Our starting design is a nanobody of 113 residues, and its target is an anti-anti-sigma factor from Azoarcus.

Target sequence: MSHPADTDQPDAEDRLRVALTGDVDIYAAETLKAQLLDQLLRTRVLELDLAEVSLIDTAGMQILVLLKRTAEREGRELRLSQHSATAAEAIQFLGLGPFFGDPLPIQPQWT

Starting nanobody: DVQLQASGGGSVQAGGSLRLSCVASQNLSSFGAVGWYRQVPGSQRERVALIWLGDETYAGSVEGRFTISRDNAKNSIYLQMNNLKPEDSAVYYCRAGNRLFYWGQGTQVTVSS

The predicted pose of the binder on its target:
């Protein structure tokens, strides 16, 4: 019998995809932090779909950093996907591309 | 609309120092992150230094030689560049923002050996 063994073990095959929408900013930060941390700790892989993120500020980016660090500490995986132009720009500005490790969309032209 | 005006570039021999300045057209304290980037022709801009939420981070190639600072009272961002090397030659850009991120115009730094 394979692994019935750990009754409190999360389902290792679970992947949860959560779409972030609208503003990911300081006003949403505490609620979003609590929700996403809870979801991260209940799954092996948490994928955050960023396609509908219309605005993200530097406090919102700090939440994503916290999630990534927590995932690594707890042996879980965070993936960011479908980056809106705004989300990709924020990641690029803060130099977090290598830290997150997810592919970014086609880079905007330099100005 | 936010404008960032960078200055302080120039030519210097290897081992020398330069201080770049970047003045914002509005209250700098409203920006959650400020930084400096550089670009050589044919390459993408690379992050050189960043202040984000009070923490300073640097590219490995400049750590220990460059210092970023901000002075909110003067609406200014600075990059002190010491012990300059020819590979530091580039156009330097300041950048700042919170919700939107704005670029300054570039200032050329040329380090001759």
């Amino acid at each position: 019998m394979s692994h019935p063994a750990d009754t409190d073990q999360p389902d290792a095959e679970d992947r949860l995809r959560v779409a972030l929408t609208g503003d990911v900013d300081i006003y949403a930060a505490e609620t979003l932090k609590a929700q996403l941390l809870d979801q991260l700790l209940r799954t092996r892989v948490l994928e955050l779909d960023l396609a509908e993120v219309s605005l993200i500020d530097t406090a919102g980016m700090q939440i994503l950093v916290l999630l990534k660090r927590t995932a690594e500490r707890e042996g879980r995986e965070l993936r960011l996907s479908q980056h809106s132009a705004t989300a990709a720009e924020a990641i690029q500005f803060l130099g977090l591309g290598p830290f997150f490790g997810d592919p970014l969309p086609i880079q905007p032209q330099w100005t | 609309d936010v404008q960032l005006q960078a200055s302080g570039g120039g030519s210097v021999q290897a081992g020398g120092s330069l201080r770049l300045s970047c003045v914002a057209s509005q209250n700098l304290s409203s920006f959650g992150a400020v930084g400096w980037y550089r670009q050589v022709p044919g390459s993408q801009r690379e992050r050189v230094a960043l202040i984000w939420l009070g923490d300073e981070t640097y590219a490995g190639s400049v750590e220990g030689r460059f210092t970023i600072s901000r002075d909110n009272a003067k609406n200014s961002i600075y990059l002190q560049m010491n012990n300059l090397k020819p590979e530091d030659s580039a156009v330097y850009y300041c950048r700042a923002g919170n919700r939107l991120f704005y670029w300054g115009q570039g200032t050329q730094v040329t380090v001759s050996s």

Computation, rather than measurement, supplies every structure and outcome that follows. Residues are numbered sequentially along each chain, without an antibody numbering scheme.

The nanobody sits against a largely helical patch. Its CDR2 residue W52 lies across the target's T58, M61, Q62, V65, L94 and L96, while binder residues A33, Y37, L50, R95 and F101 gather around the target's F93. In CDR3, N98 hydrogen-bonds to the target's T58, and R95 and R99 form salt bridges with the target's E89 and D25, respectively. Framework residues R45 and W103 meet the target's W110. Every mutation is in the binder, and each mutant is compared with the incumbent, the best design so far.

Do A33V in CDR1 and N98H in CDR3 disrupt the binder's predicted association with the target?

Result: Yes, predicted association is disrupted. The mutant cannot be placed reliably on the target. Valine adds bulk where A33 touches the target's F93, and histidine may not reproduce N98's hydrogen bonds to the target's T58. Either could be responsible.

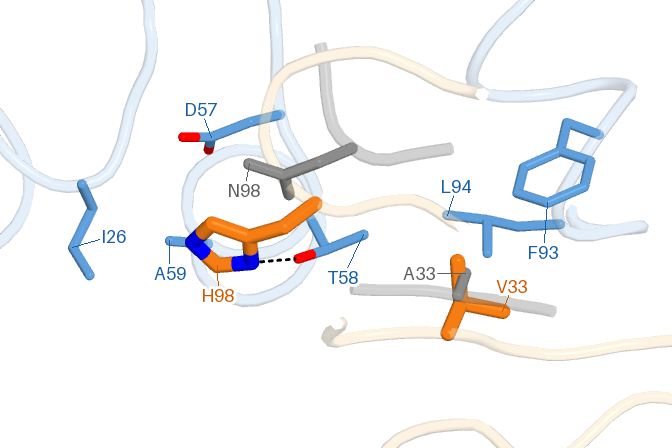
N98H and A33V near target residues D57, T58 and F93, with old side chains gray, new ones orange and target residues blue. Dashes in these pictures mark polar contacts in a single prediction; only those that persist from model to model count as bonds in the text.

Does W52M in CDR2 make this a better binder in the prediction?

Result: No, it is predicted to be a worse one, and its position becomes uncertain. W52 spans a broad, mostly hydrophobic surface and hydrogen-bonds to the backbone of the target's T58. In this setting, a slim, flexible methionine apparently cannot stand in for the ring.

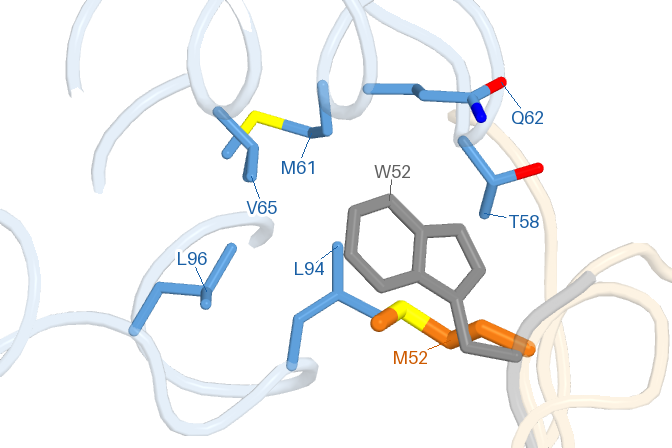
W52M, laid onto the earlier pose, with target residues T58, M61, Q62 and V65.

Would you expect W52Y to loosen the binder's hold on the target?

Result: No, the predicted hold is about the same. Tyrosine covers less of the target, resting only on T58 and L94, but hydrogen-bonds to the backbones of both T58 and Q62. Binder R99 also gains a salt bridge with the target's D23. These polar gains may offset the lost packing. The starting design remains the incumbent.

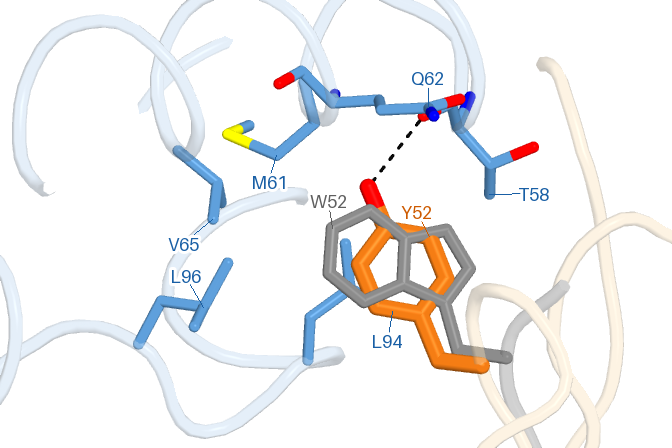
W52Y with target residues T58, Q62 and L94.

Can you determine whether predicted binding rises after G32I and A33I in CDR1, L50S in CDR2 and F101L in CDR3?

Result: No, predicted binding falls, and no dependable arrangement emerges. Two isoleucines add bulk close to the target's T58 and F93, while serine and leucine shrink two side chains that lean on that same F93. Crowding and lost hydrophobic contact are both plausible, but we cannot separate them.

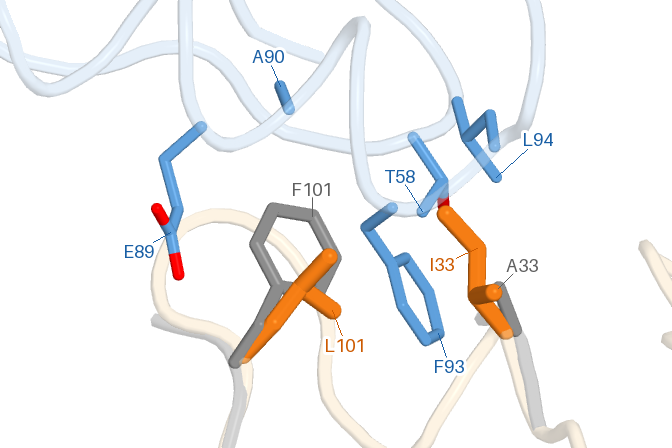
F101L and A33I, laid onto the earlier pose, with target residues T58, A90, F93 and L94.

Does A33W disrupt the modelled association?

Result: Yes, the modelled association suffers, leaving the binder's placement in doubt. Alanine's methyl group already reaches the target's F93, so there is probably no room for an indole. This fits the earlier valine and isoleucine mutants, although those carry other mutations too.

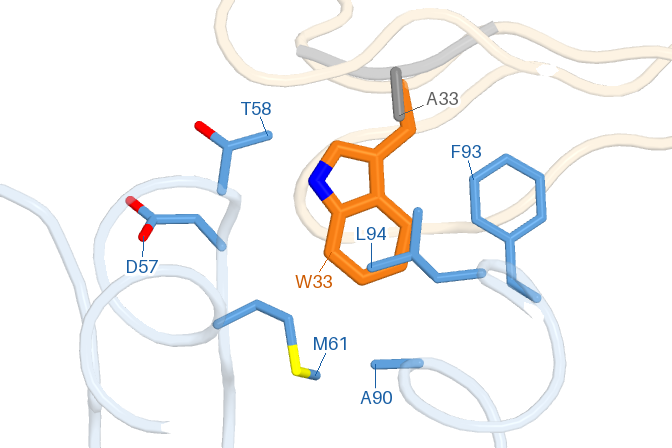
A33W with target residues T58, M61, F93 and L94.

Does F31R in CDR1 make for a better predicted binder?

Result: Yes, the prediction improves. F31 has no consistent contact with the target, whereas R31 hydrogen-bonds through its own backbone to the target's T58. The salt bridge from binder R99 to target D23 also appears, though W52Y has it without any net benefit. Arginine may help indirectly, by changing how the loop sits. F31R is carried forward.

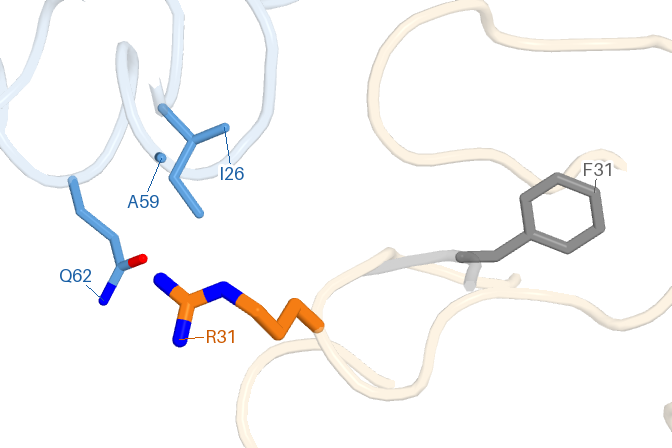
F31R, with the old binder laid onto the new pose, near target residues I26, A59 and Q62.

Would you expect R95W in CDR3 to loosen the hold?

Result: Yes, the predicted hold loosens, and the binder finds no clear seat. Arginine lies against the target's F93 and pairs its charge with the target's E89. Tryptophan cannot form that salt bridge, and its rigid ring may fit poorly where a flexible chain lies.

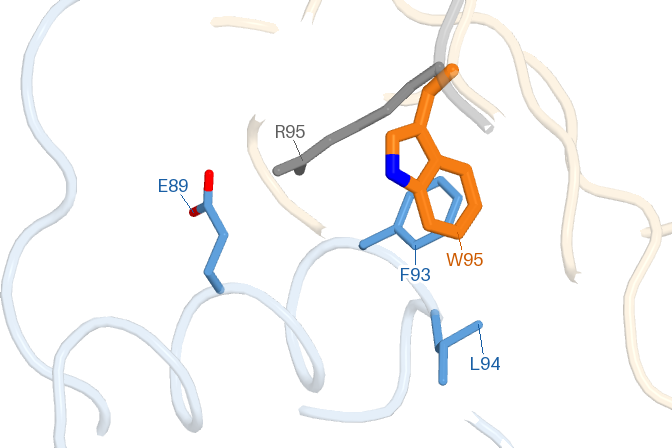
R95W, laid onto the earlier pose, with target residues E89, F93 and L94.

Does computed binding rise after N98R in CDR3?

Result: No, computed binding falls sharply, with no trustworthy placement. N98 grips the target's T58 through both its backbone and its short amide side chain. Arginine can also donate hydrogen bonds, but is probably too long for such close quarters. The earlier histidine mutant is consistent with a need for something compact.

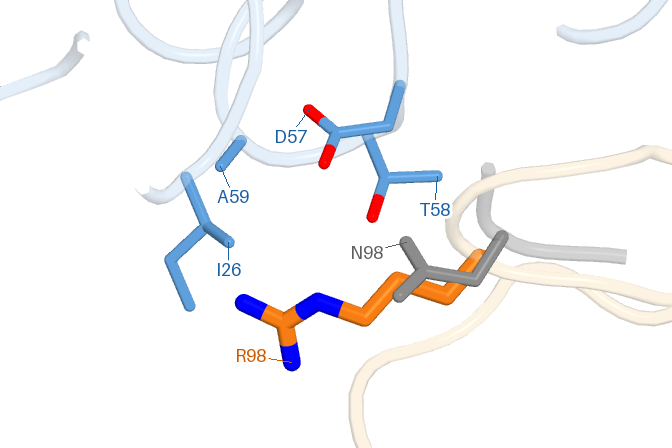
N98R with target residues I26, D57, T58 and A59.

Does R31L disrupt the predicted association?

Result: Yes, it is predicted to be disrupted, and the pose becomes unreliable. R31's bond to the target's T58 uses backbone atoms that leucine also has, so the contact alone does not explain this. Since phenylalanine and leucine both trail arginine, the position may prefer a polar or charged side chain to a greasy one.

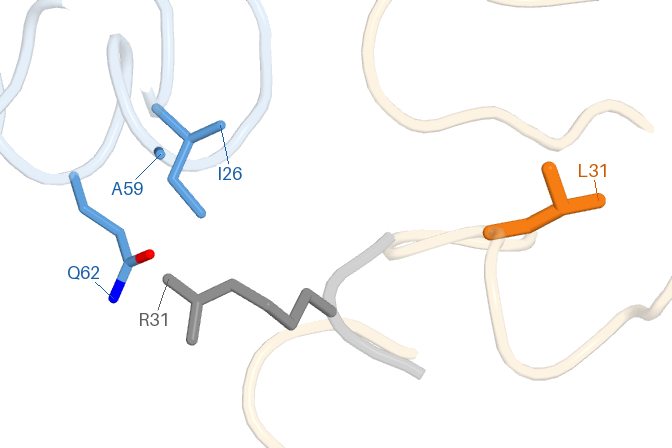
R31L, laid onto the earlier pose, with target residues I26, A59 and Q62.

Do T57V in CDR2 and G97W in CDR3 make this a better binder in the prediction?

Result: Yes, it is predicted to be better. G97 only grazes the target's T58, but W97 spreads over the target's D57, T58, A90, F93 and L94, and binder F101 now reaches the target's E89. In exchange, W52 loses packing against the target's T58 and L96, and N98 gives up a hydrogen bond to T58.

Binder position 57 has no lasting contact before or after. A ring filling vacant, largely hydrophobic space is therefore the likelier explanation, though neither mutation is tested alone. Both are carried forward.

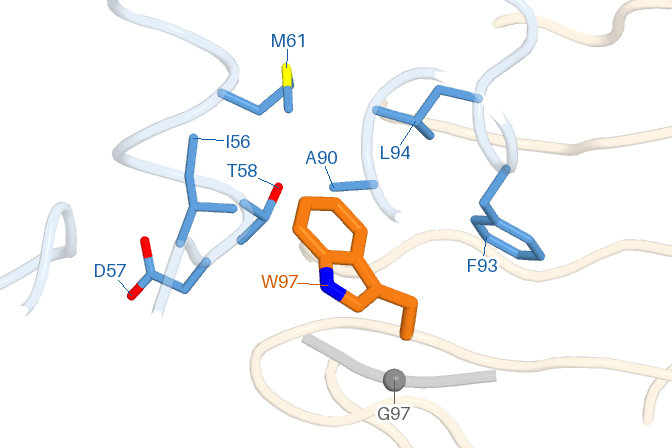
G97W with target residues D57, T58, A90, F93 and L94.

Would you expect W52M and D55I, both in CDR2, to loosen the hold?

Result: Yes, the predicted hold loosens greatly. M52 lies along the target's T58, M61, Q62 and V65 and bonds through its backbone to Q62, but lacks tryptophan's contact with L94. I55 touches the target's Q62, where aspartate has no steady partner. Elsewhere, binder A33 parts from target F93, binder Q39 from target W110, and binder R95 loses its salt bridge with target E89. The new contacts apparently do not repay these losses.

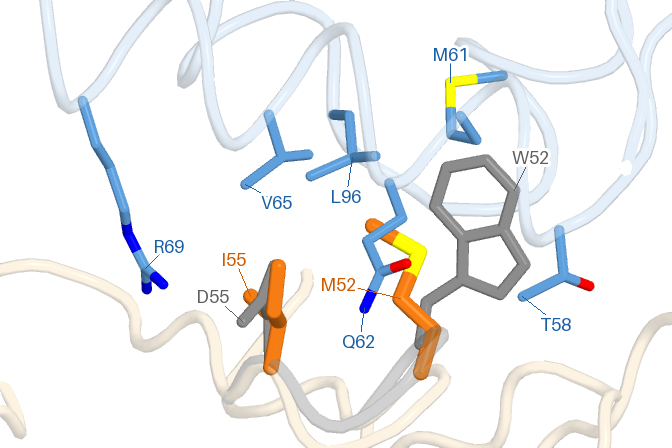
W52M and D55I, with the old binder laid onto the new pose, near target residues T58, M61, Q62 and V65.

Can you determine whether predicted binding rises after W52M, L53I and G54D in CDR2, with L100K in CDR3?

Result: Yes, predicted binding rises. M52 makes the same contacts as in the previous mutant, so its neighbors probably make the difference. I53 touches the target's T58 as well as Q62, and D54 gains a hydrogen bond to Q62, whose amide suits a carboxylate partner. Position 100 has no steady target contact as either leucine or lysine.

Binder A33 and Y37 stop leaning on the target's F93: A33 now bonds through its backbone to the target's T58, and Y37 both touches the target's L94 and bonds to its backbone. Binder Q39 leaves the target's W110. No single mutation can take the credit, and all four enter the incumbent.

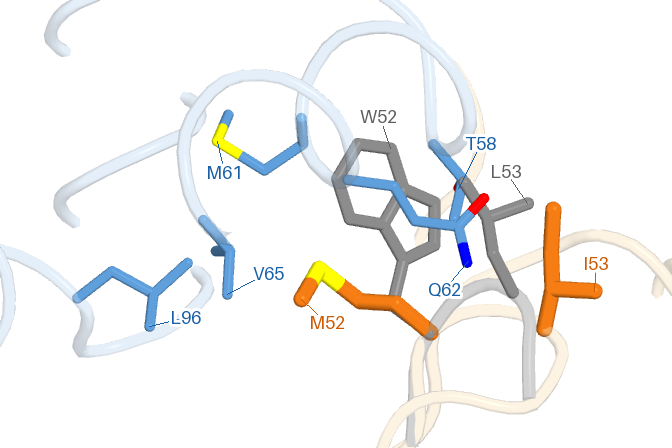
W52M and L53I, with the old binder laid onto the new pose, near target residues T58, M61, Q62 and V65.

Does A33H in CDR1, together with R95L, W97Q and F101M in CDR3, disrupt the modelled association?

Result: Yes, the modelled association is severely disrupted, and no convincing complex forms. Glutamine gives up W97's broad contact, which now includes the target's I56 and M61. Leucine cannot make R95's hydrogen bond to the backbone of the target's F93, methionine removes another ring beside F93, and histidine enlarges position 33. Any of these could contribute.

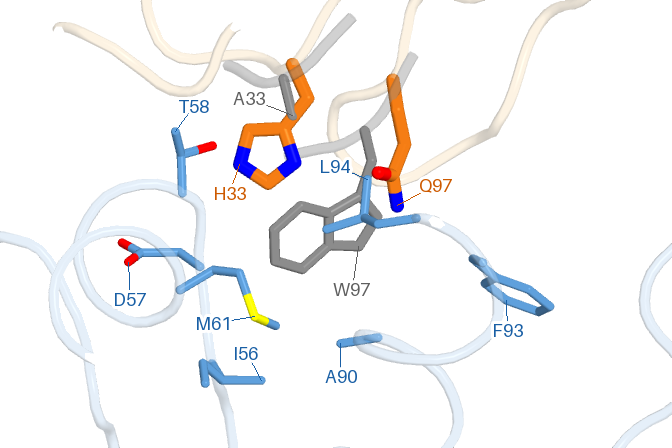
W97Q and A33H with target residues I56, T58, M61, F93 and L94.

Does E56P in CDR2 make for a better predicted binder?

Result: No, a worse one is predicted. Proline keeps the backbone hydrogen bond to the target's R69, but binder M52 loses its backbone bond to the target's Q62. Proline's restricted geometry may shift the loop, and it also removes a negative charge near R69.

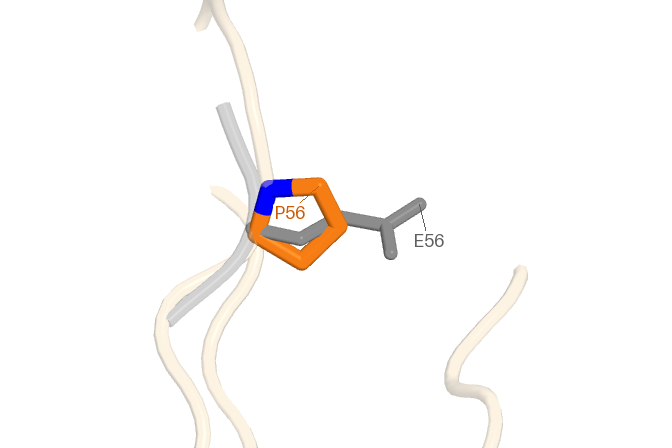
E56P, with no target residue close enough to be drawn.

Would you expect Y102V in CDR3 to loosen the hold?

Result: Yes, the predicted hold loosens a great deal, and the binder's position is unresolved. Y102 only brushes the target's F93, so direct contact does not explain a loss this large. Its ring may instead support the shape of CDR3.

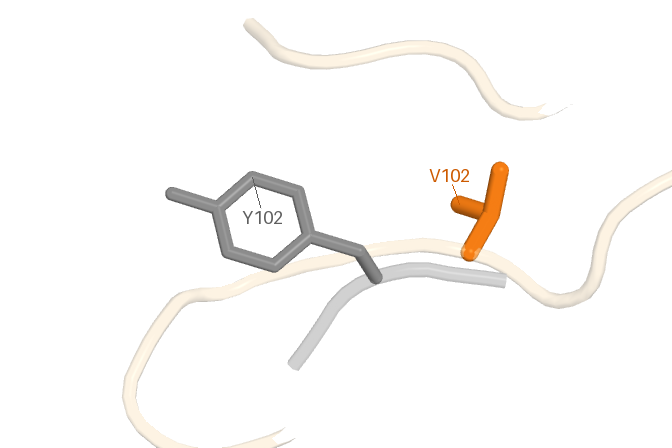
Y102V, laid onto the earlier pose, with no target residue close enough to be drawn.

Does computed binding rise after L50M in CDR2, with R95L, A96V and F101L in CDR3?

Result: No, computed binding drops steeply, without a credible pose. L50 rests on the target's L94 and L96, while binder R95, A96 and F101 all lie by the target's F93. The replacements are all hydrophobic, yet they remove a hydrogen bond donor and an aromatic ring, and add a branch at position 96. Shape and polar bonding may matter more than greasiness, though the individual effects are unknown.

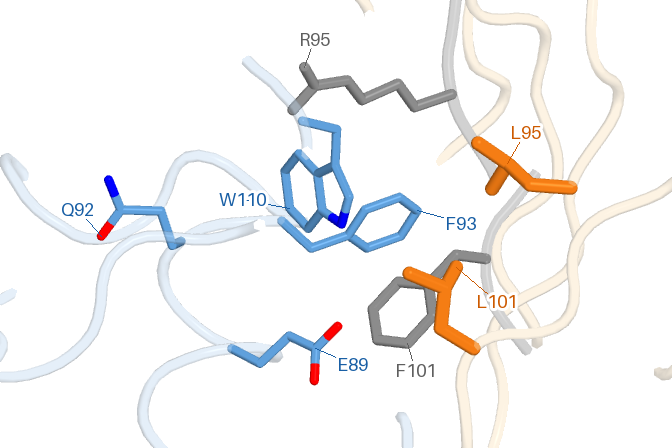
F101L and R95L with target residues E89, Q92, F93 and W110.

The best design overall carries F31R, W52M, L53I, G54D, T57V, G97W and L100K, and is predicted to bind far better than the start, with a confidently modelled interface.

Final nanobody: DVQLQASGGGSVQAGGSLRLSCVASQNLSSRGAVGWYRQVPGSQRERVALIMIDDEVYAGSVEGRFTISRDNAKNSIYLQMNNLKPEDSAVYYCRAWNRKFYWGQGTQVTVSS

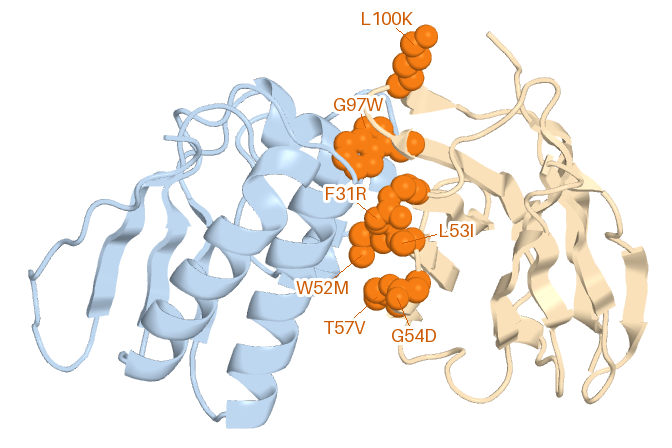
The whole final complex, with the target pale blue, the binder pale orange and side chains that differ from the start as orange spheres.

So what does this target want? The predictions favor aromatic cover for its F93 and L94 patch, supplied by binder W97 and F101, with Y37 and L50 alongside. They favor precise polar partners too: a compact N98 for the target's T58, a long, flexible R95 for the backbone of its F93, and R99 for its D25. Along the target's M61, Q62 and V65, position 52 needs an aromatic ring in the starting setting, and methionine is favored only in the company of I53, D54 and K100. In that arrangement, binder D54 and D55 both hydrogen-bond to the target's Q62.

The predictions argue against bulk at binder positions 33 and 98, hydrophobic replacements at 31 and 95, and proline at 56. They also favor keeping Y102, even though it hardly meets the target.